The target is a C40 family peptidase from an uncultured Bacteroides species.

Target sequence: MRNDIRISEMKGCKETVKFFLAVLLAHSFVSCIGKRNIAHIDFNSLAKAGMKLGIEIAENDNHALFQEAAQWVGTPYKYGGNTKDGIDCSGLTCRIYERVYGIRLPRSSEQQYRTATHINTQKKSMKQGDLMFFRSSKSGNKCSHVGIYLKNKLFIHCSSSRGVIVERIDGVYWNDKWIGSSH

Starting minibinder sequence: MSEEFDKRLFELYNRIVRLKDPSDEIKKFQRNLEDIAEKGGNVTEKDEELLKRIEKRVEELEKEKKEKEQ

Folding the sequences together gives this model.
């Protein structure tokens, strides 16, 4: 079972260890018994997240990702920052990945890019939560910026001039600077 | 009861996003819903009246969009 991270991302059913102990009956547990331990959906939190991100949130979306990302929107830019008082692009990805996935990323965008085990270069293949790597306008293939894919061609990142914002990848500025994505 | 109100607000927001309407009217609705969501359990009768007006207007816009897509 290599995908138990998704189960741990759902806070509903009182986060009991009993979900994991029922693995022996996993297929029948999910289909027959899982409804007794229905995950609680915090609609107020989801509504706030959707409004902050400008994204319609569906039941099968990564709720933990969108709720965490939304909390950072509007945080001002600060080189080397990693708090709500100021953050930079790779600091933002570090905070979100640690909170949502329990994964500690390298601190710089270049190291996040270099250490990625698989780089996807096709925009239509991006999945929610993918790291998105960008070059500067003058660098050919050197990563200088990073963000996180959400959905519908939208990603969250920390702009040096606008702070943490949600933007479209297919806009004029970012479309030609994207060099790949990874999860 | 509180959960039902939160779900209603969540669903109304999703309906607004689906309209893909860049008008100032819709932007104002989004701000209104944001303000109401921040109140949590302190929603007033004026907030409820506002929500009903937004719901009615959104329904009208949904019908107009559906007719144009026919």
């Amino acid at each position: 079972m290599r995908n138990d991270i998704r189960i741990s991302e759902m806070k509903g059913c009182k986060e009991t260890v009993k979900f994991f102990l029922a693995v022996l009956l996993a297929h029948s547990f999910v289909s027959c018994i899982g409804k007794r331990n229905i995950a609680h959906i915090d609609f107020n939190s989801l509504a706030k997240a959707g409004m902050k991100l400008g994204i319609e949130i569906a039941e099968n979306d990564n709720h933990a990702l969108f709720q965490e990302a939304a909390q950072w929107v509007g945080t001002p830019y600060k080189y080397g920052g990693n708090t709500k008082d100021g953050i930079d692009c790779s600091g933002l990805t570090c905070r979100i990945y640690e909170r949502v996935y329990g994964i500690r990323l390298p601190r710089s965008s270049e190291q996040q890019y270099r250490t990625a085990t698989h780089i996807n270069t096709q925009k239509k293949s991006m999945k929610q939560g993918d790291l998105m790597f960008f070059r500067s306008s003058k660098s050919g293939n050197k990563c200088s910026h990073v963000g996180i894919y959400l959905k519908n061609k939208l990603f969250i990142h920390c702009s040096s001039s606008r702070g943490v914002i949600v933007e479209r990848i297919d806009g004029v500025y970012w479309n030609d600077k994207w060099i790949g994505s990874s999860h | 009861m509180s959960e039902e109100f939160d779900k209603r607000l969540f669903e109304l927001y999703n309906r607004i996003v689906r309209l893909k309407d860049p008008s100032d009217e819709i932007k104002k609705f989004q701000r209104n819903l944001e303000d109401i969501a921040e109140k949590g359990g302190n929603v007033t009768e004026k907030d409820e009246e506002l929500l009903k007006r937004i719901e009615k207007r959104v329904e009208e816009l949904e019908k107009e969009k559906k007719e144009k897509e026919q």

All structures and outcomes described here are computed predictions, and none has been checked by experiment.

## Candidate 1: D6Q

True or false: with D6Q, the binder no longer binds as well as the starting design, our first template.

Prediction: True, it binds less well. Asp6, on the binder's first helix, rests against the target's Phe43 and Asn44. The longer, neutral glutamine yields no reliable binding pose, so contacts cannot show whether length or charge is responsible.

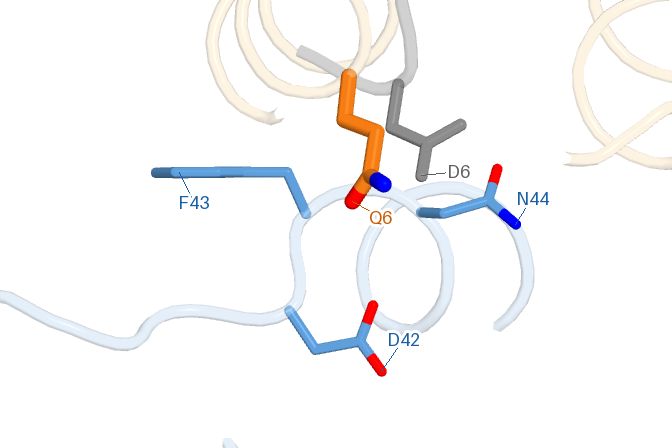
D6Q near the target's Asp42, Phe43 and Asn44, with the old side chain gray, the new one orange and target residues blue. Dashes in these pictures mark polar contacts in a single prediction; the discussion ignores those that don't recur across predictions.

## Candidate 2: L9V

Could you help me understand how L9V affects recognition of the target?

Prediction: Recognition improves greatly. The binder's Leu9, in the first helix, has no steady target contact, and valine only grazes the target's Met51. On the binder's second helix, Ala37 gains packing against Met51 while Leu33 largely loses it. The smaller side chain may let the helices settle differently around that methionine. L9V joins the template.

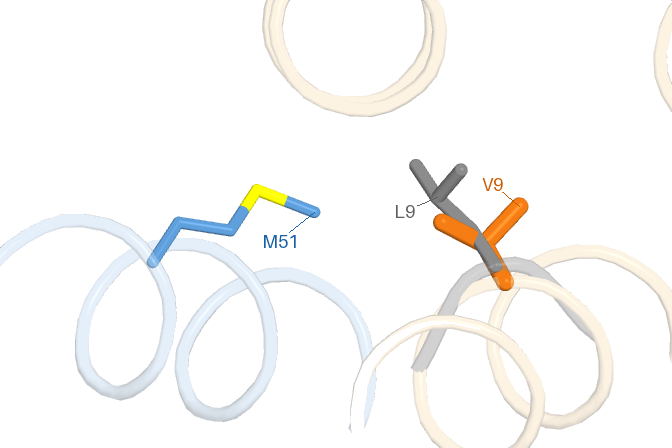
L9V beside the target's Met51.

## Candidate 3: K7R

Imagine a binder that differs from the template only by K7R. How would its affinity compare?

Prediction: Higher affinity. Lysine and arginine at this first-helix position both lie against the target's Phe43, so the contacts alone do not explain the gain. Arginine keeps the positive charge, and its flat guanidinium group may suit an aromatic ring better. K7R is carried forward.

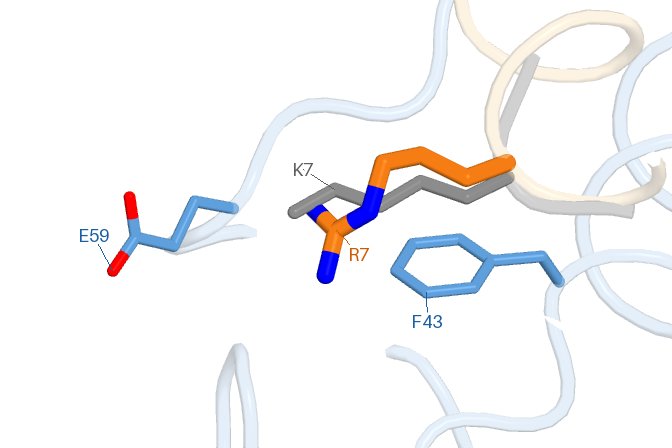
K7R with the target's Phe43 and Glu59.

## Candidate 4: E34Y

Is the binder worse after E34Y than the template is?

Prediction: Yes, it binds worse. Glu34, on the binder's second helix, packs against the target's Met51. Tyrosine touches both Met51 and Lys48, and the binder's Tyr13 gains a hydrogen bond to the backbone of the target's Ile55. However, the binder's Ala37 loses Met51, suggesting that the ring disturbs a fit worth more than the added contacts.

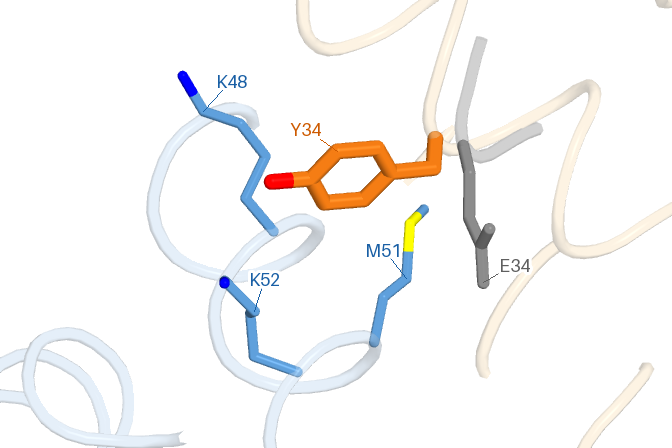
E34Y with the target's Lys48, Met51 and Lys52.

## Candidate 5: D6F

True or false: D6F leaves the binder with a weaker hold on the target than the template has.

Prediction: True, much weaker. Like aspartate, phenylalanine touches the target's Phe43 and Asn44. Elsewhere, the binder's Glu3 loses the target's Phe43, and its Val17 loses the target's Glu56. Losses toward both ends of the first helix suggest that the bulky ring keeps it from lying flush.

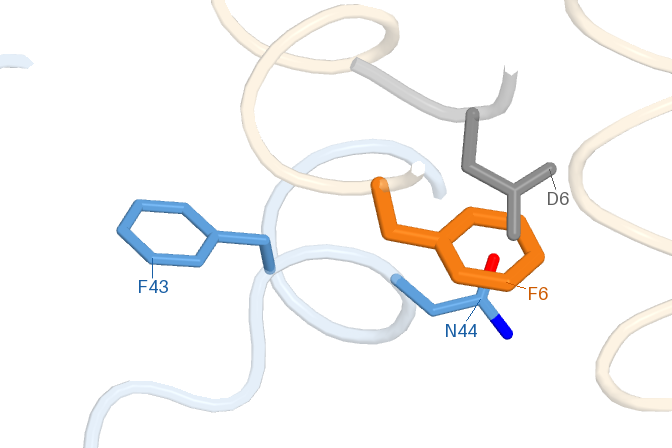
D6F against the target's Phe43 and Asn44.

## Candidate 6: R18D

What does R18D do to the binder's recognition of the target?

Prediction: Recognition suffers badly. Arg18, late in the binder's first helix, leans on Glu56 in a target loop and forms a salt bridge with it. Aspartate loses both interactions and places a negative charge near that glutamate, probably turning attraction into repulsion.

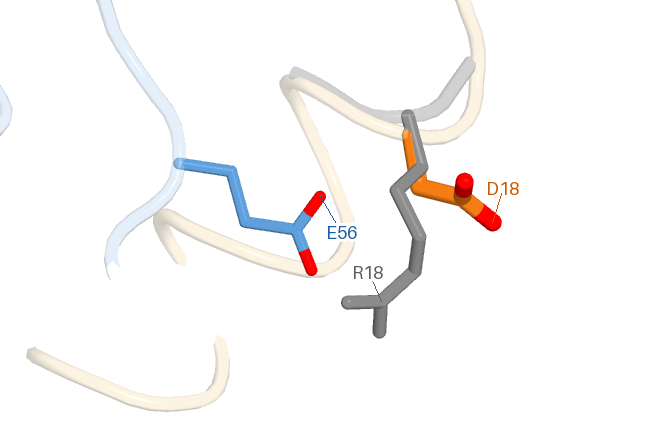
R18D near the target's Glu56.

## Candidate 7: N14Y

Suppose N14Y is the only difference from the template. How would affinity compare?

Prediction: Much lower affinity. Asn14, in the binder's first helix, touches the target's Glu56 and hydrogen-bonds to the backbone of Ile57. Tyrosine bonds instead to the backbone of the target's Ala47 and Met51, and touches Ala47, Gly50 and Glu56.

The whole pose shifts. The binder's Phe10 picks up the target's Asn44, Lys48 and Met51, but its Glu3 and Asp6 lose Phe43, and Asp6 also loses Asn44. The small amide seems to hold the helix in a position that the ring cannot reproduce.

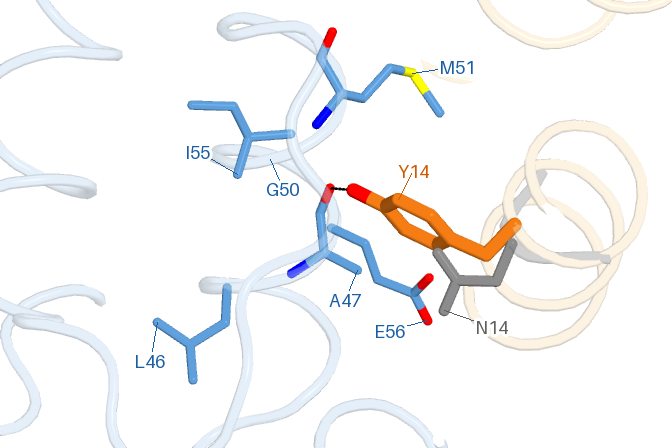
N14Y, with the old binder laid onto the new pose, among the target's Leu46, Ala47, Gly50, Met51, Ile55 and Glu56.

## Candidate 8: F10R

Does F10R make this a worse binder than the template?

Prediction: Yes, far worse. Phe10 projects from the binder's first helix into a hydrophobic patch formed by the target's Phe43, Leu46, Ala47 and Ile57. With arginine, no convincing complex emerges. Burying a charge among these nonpolar side chains is probably too costly.

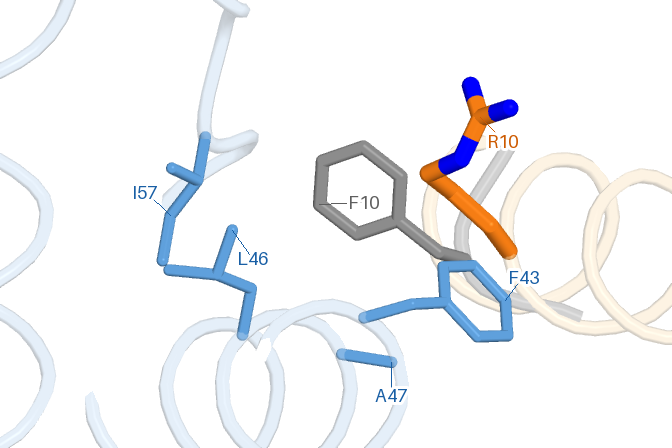
F10R with the target's Phe43, Leu46, Ala47 and Ile57.

## Candidate 9: R7M

True or false: with R7M, the binder falls short of the template.

Prediction: True, it binds far less well. The binder's Arg7 lies against the target's Phe43, whereas methionine leaves the pose uncertain. Lysine and arginine both support a defined complex, so a long side chain alone seems insufficient. The positive charge may matter, perhaps through attraction to the aromatic ring.

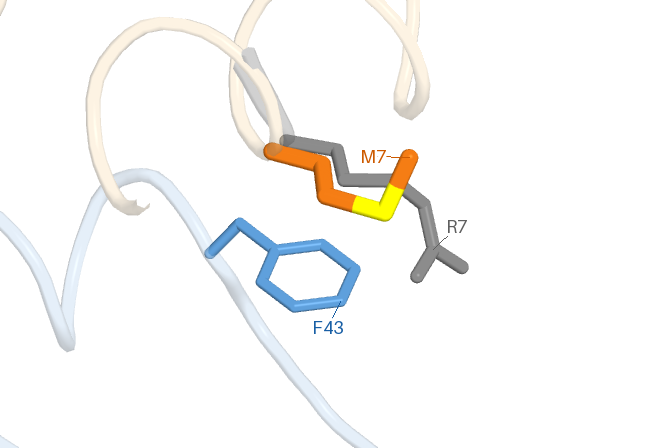
R7M beside the target's Phe43.

## Candidate 10: A37S

I wonder how A37S affects the way the binder recognises the target.

Prediction: Recognition suffers. Ala37, on the binder's second helix, makes a backbone hydrogen bond to the target's Asn44 and packs against Lys48 and Met51. Serine keeps the bond and the Lys48 contact but loses Met51, perhaps because a hydroxyl suits methionine less than a plain methyl does. A new salt bridge from the binder's Glu38 to the target's Lys48 does not make up the difference.

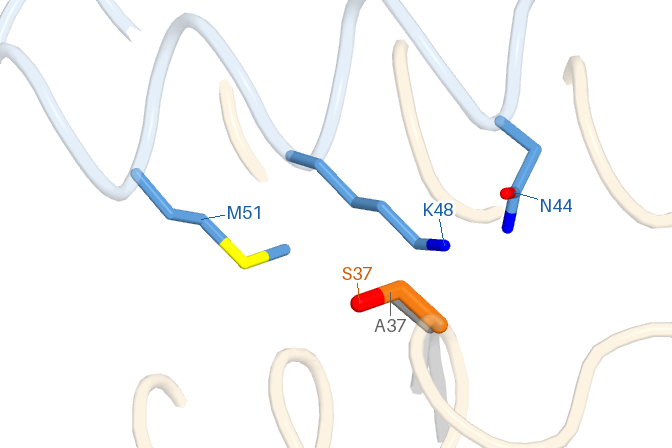
A37S with the target's Asn44, Lys48 and Met51.

## Candidate 11: F10M

Picture the template with just one edit, F10M. How would its affinity compare?

Prediction: Lower affinity. Methionine keeps the contacts that the binder's Phe10 makes with the target's Phe43, Leu46 and Ala47, but misses Ile57. The loss is milder than with arginine, which suggests that nonpolar character does part of the job and the broad ring is needed to fill the patch.

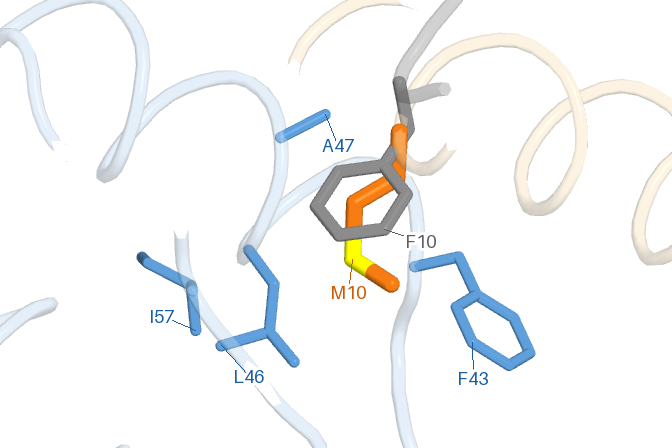
F10M against the target's Phe43, Leu46, Ala47 and Ile57.

## Candidate 12: L33A

Is the binder worse than the template once it carries L33A?

Prediction: Yes, it binds far worse. The binder's Leu33, on the second helix, only brushes the target's Met51, yet alanine gives no dependable pose. So slight a contact does not explain the loss. Leucine may instead brace the binder's helices against each other.

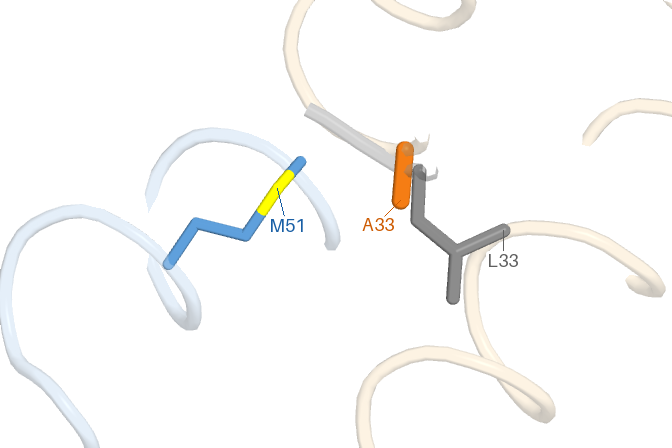
L33A near the target's Met51.

## Candidate 13: E34K

True or false: after E34K, the binder no longer matches the template in binding.

Prediction: False; it binds about as well. Lysine packs against the target's Met51 just as the binder's Glu34 does. Since reversing the charge makes little difference, the useful feature is probably the flexible hydrocarbon stem that both share. The template keeps Glu34.

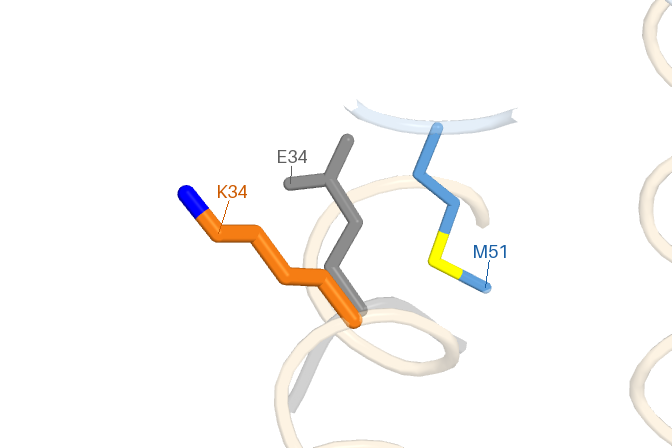
E34K beside the target's Met51.

## Candidate 14: E34I

Could you explain the effect of E34I on recognition of the target?

Prediction: Recognition suffers severely. Isoleucine still touches the target's Met51, as glutamate does, but the binder's Ala37 loses that methionine, as it does with E34Y. A ring or an early branch at position 34 may crowd a spot where glutamate and lysine can bend aside.

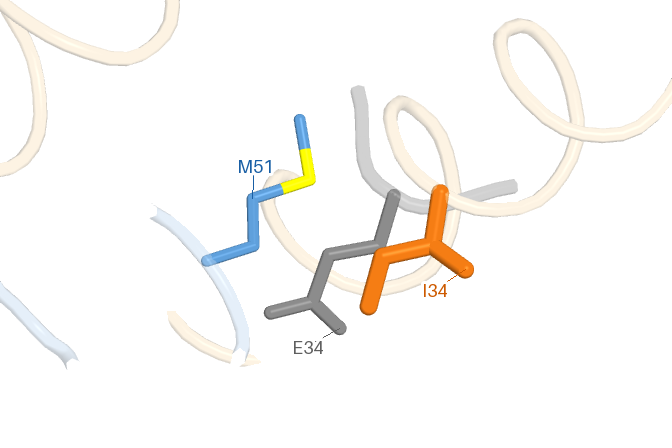
E34I against the target's Met51.

## Candidate 15: Y13W

Imagine a version of the template carrying Y13W. How would the two compare in affinity?

Prediction: The edited binder has higher affinity. Tyr13, in the binder's first helix, covers the target's Gly50 and Met51 and hydrogen-bonds to the Gly50 backbone. Tryptophan keeps the packing but bonds to the backbone of the target's Ile55, and the binder's Val17 now touches Ile55 too. Glycine's lack of a side chain probably leaves room for the larger ring, which seems to engage the adjoining loop better. Y13W joins the template.

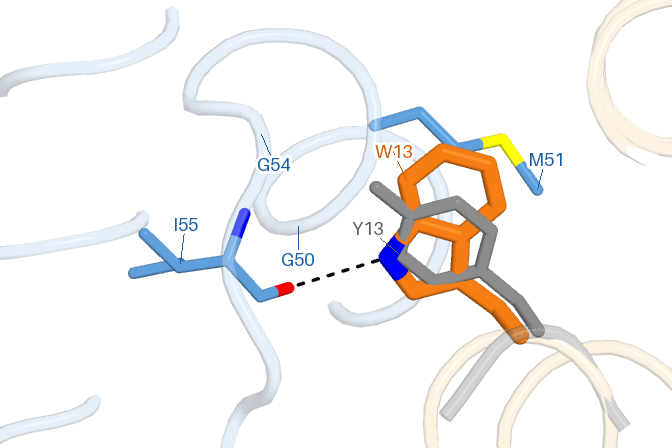
Y13W with the target's Gly50, Met51, Gly54 and Ile55.

## Candidate 16: D6E

Does the binder bind worse than the template after D6E?

Prediction: Yes, it binds worse. Glutamate keeps the charge of the binder's Asp6 and its contact with the target's Asn44, but loses Phe43. The longer side chain also brings its carboxylate close to the target's Asp42, where repulsion is likely.

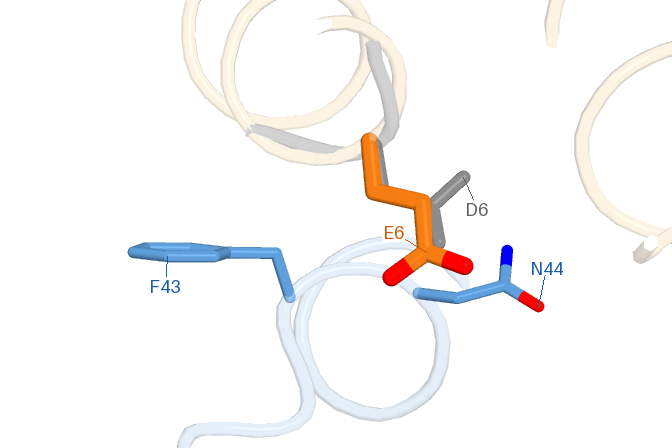
D6E near the target's Phe43 and Asn44.

## Candidate 17: D6L

True or false: with D6L, the binder holds the target less well than the template does.

Prediction: True, far less well. The binder's Asp6 fits against the target's Phe43 and Asn44, but leucine gives no trustworthy pose. Glutamine and glutamate both cost predicted binding here, and phenylalanine and leucine cost more, so the position appears to need a side chain that is both short and polar.

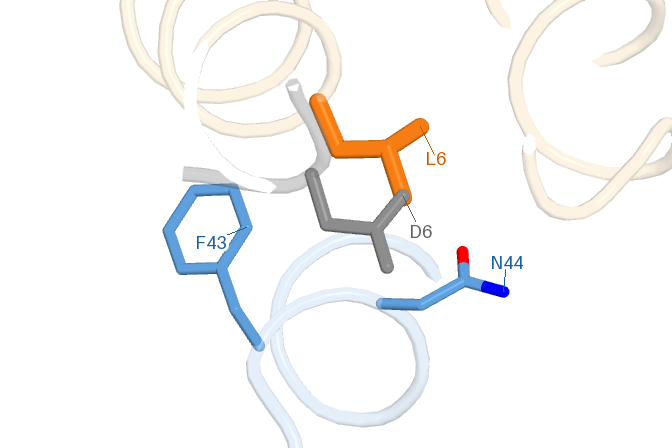
D6L with the target's Phe43 and Asn44.

## What the target wants from a binder

The best design combines K7R, L9V and Y13W. It is predicted to bind far better than the starting design, with a confidently modelled interface.

Final sequence: MSEEFDRRVFELWNRIVRLKDPSDEIKKFQRNLEDIAEKGGNVTEKDEELLKRIEKRVEELEKEKKEKEQ

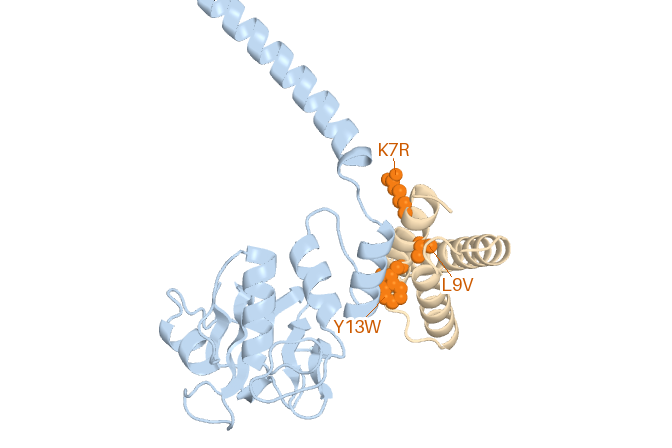
The final complex, with the target pale blue, the binder pale orange and the side chains that differ from the start as orange spheres.

The predictions favor a binder that covers the target's helix from Phe43 to Met51 and the following loop through Ile57. The binder's first helix carries most of this interface. It does best with phenylalanine at position 10 in the hydrophobic patch, and tryptophan at 13 over the target's Gly50 and Met51. Beside the target's Phe43, it needs a short aspartate at 6 and a positive residue, preferably arginine, at 7. Along the loop, the binder's Asn14 supplies a hydrogen bond to the target's backbone, and its Arg18 pairs with the target's Glu56.

Around the target's Met51, the predictions favor valine at binder position 9, leucine at 33, a flexible glutamate or lysine at 34 and alanine at 37. Positions 9 and 33 hardly touch the target and probably act by shaping the binder.

They argue against larger or nonpolar residues at binder position 6, losing the charge at 7, burying a charge at 10 and placing an acid at 18. Also best avoided are a large ring at 14, a small residue at 33, a ring or early branch at 34 and a hydroxyl at 37, even when such an edit brings new contacts.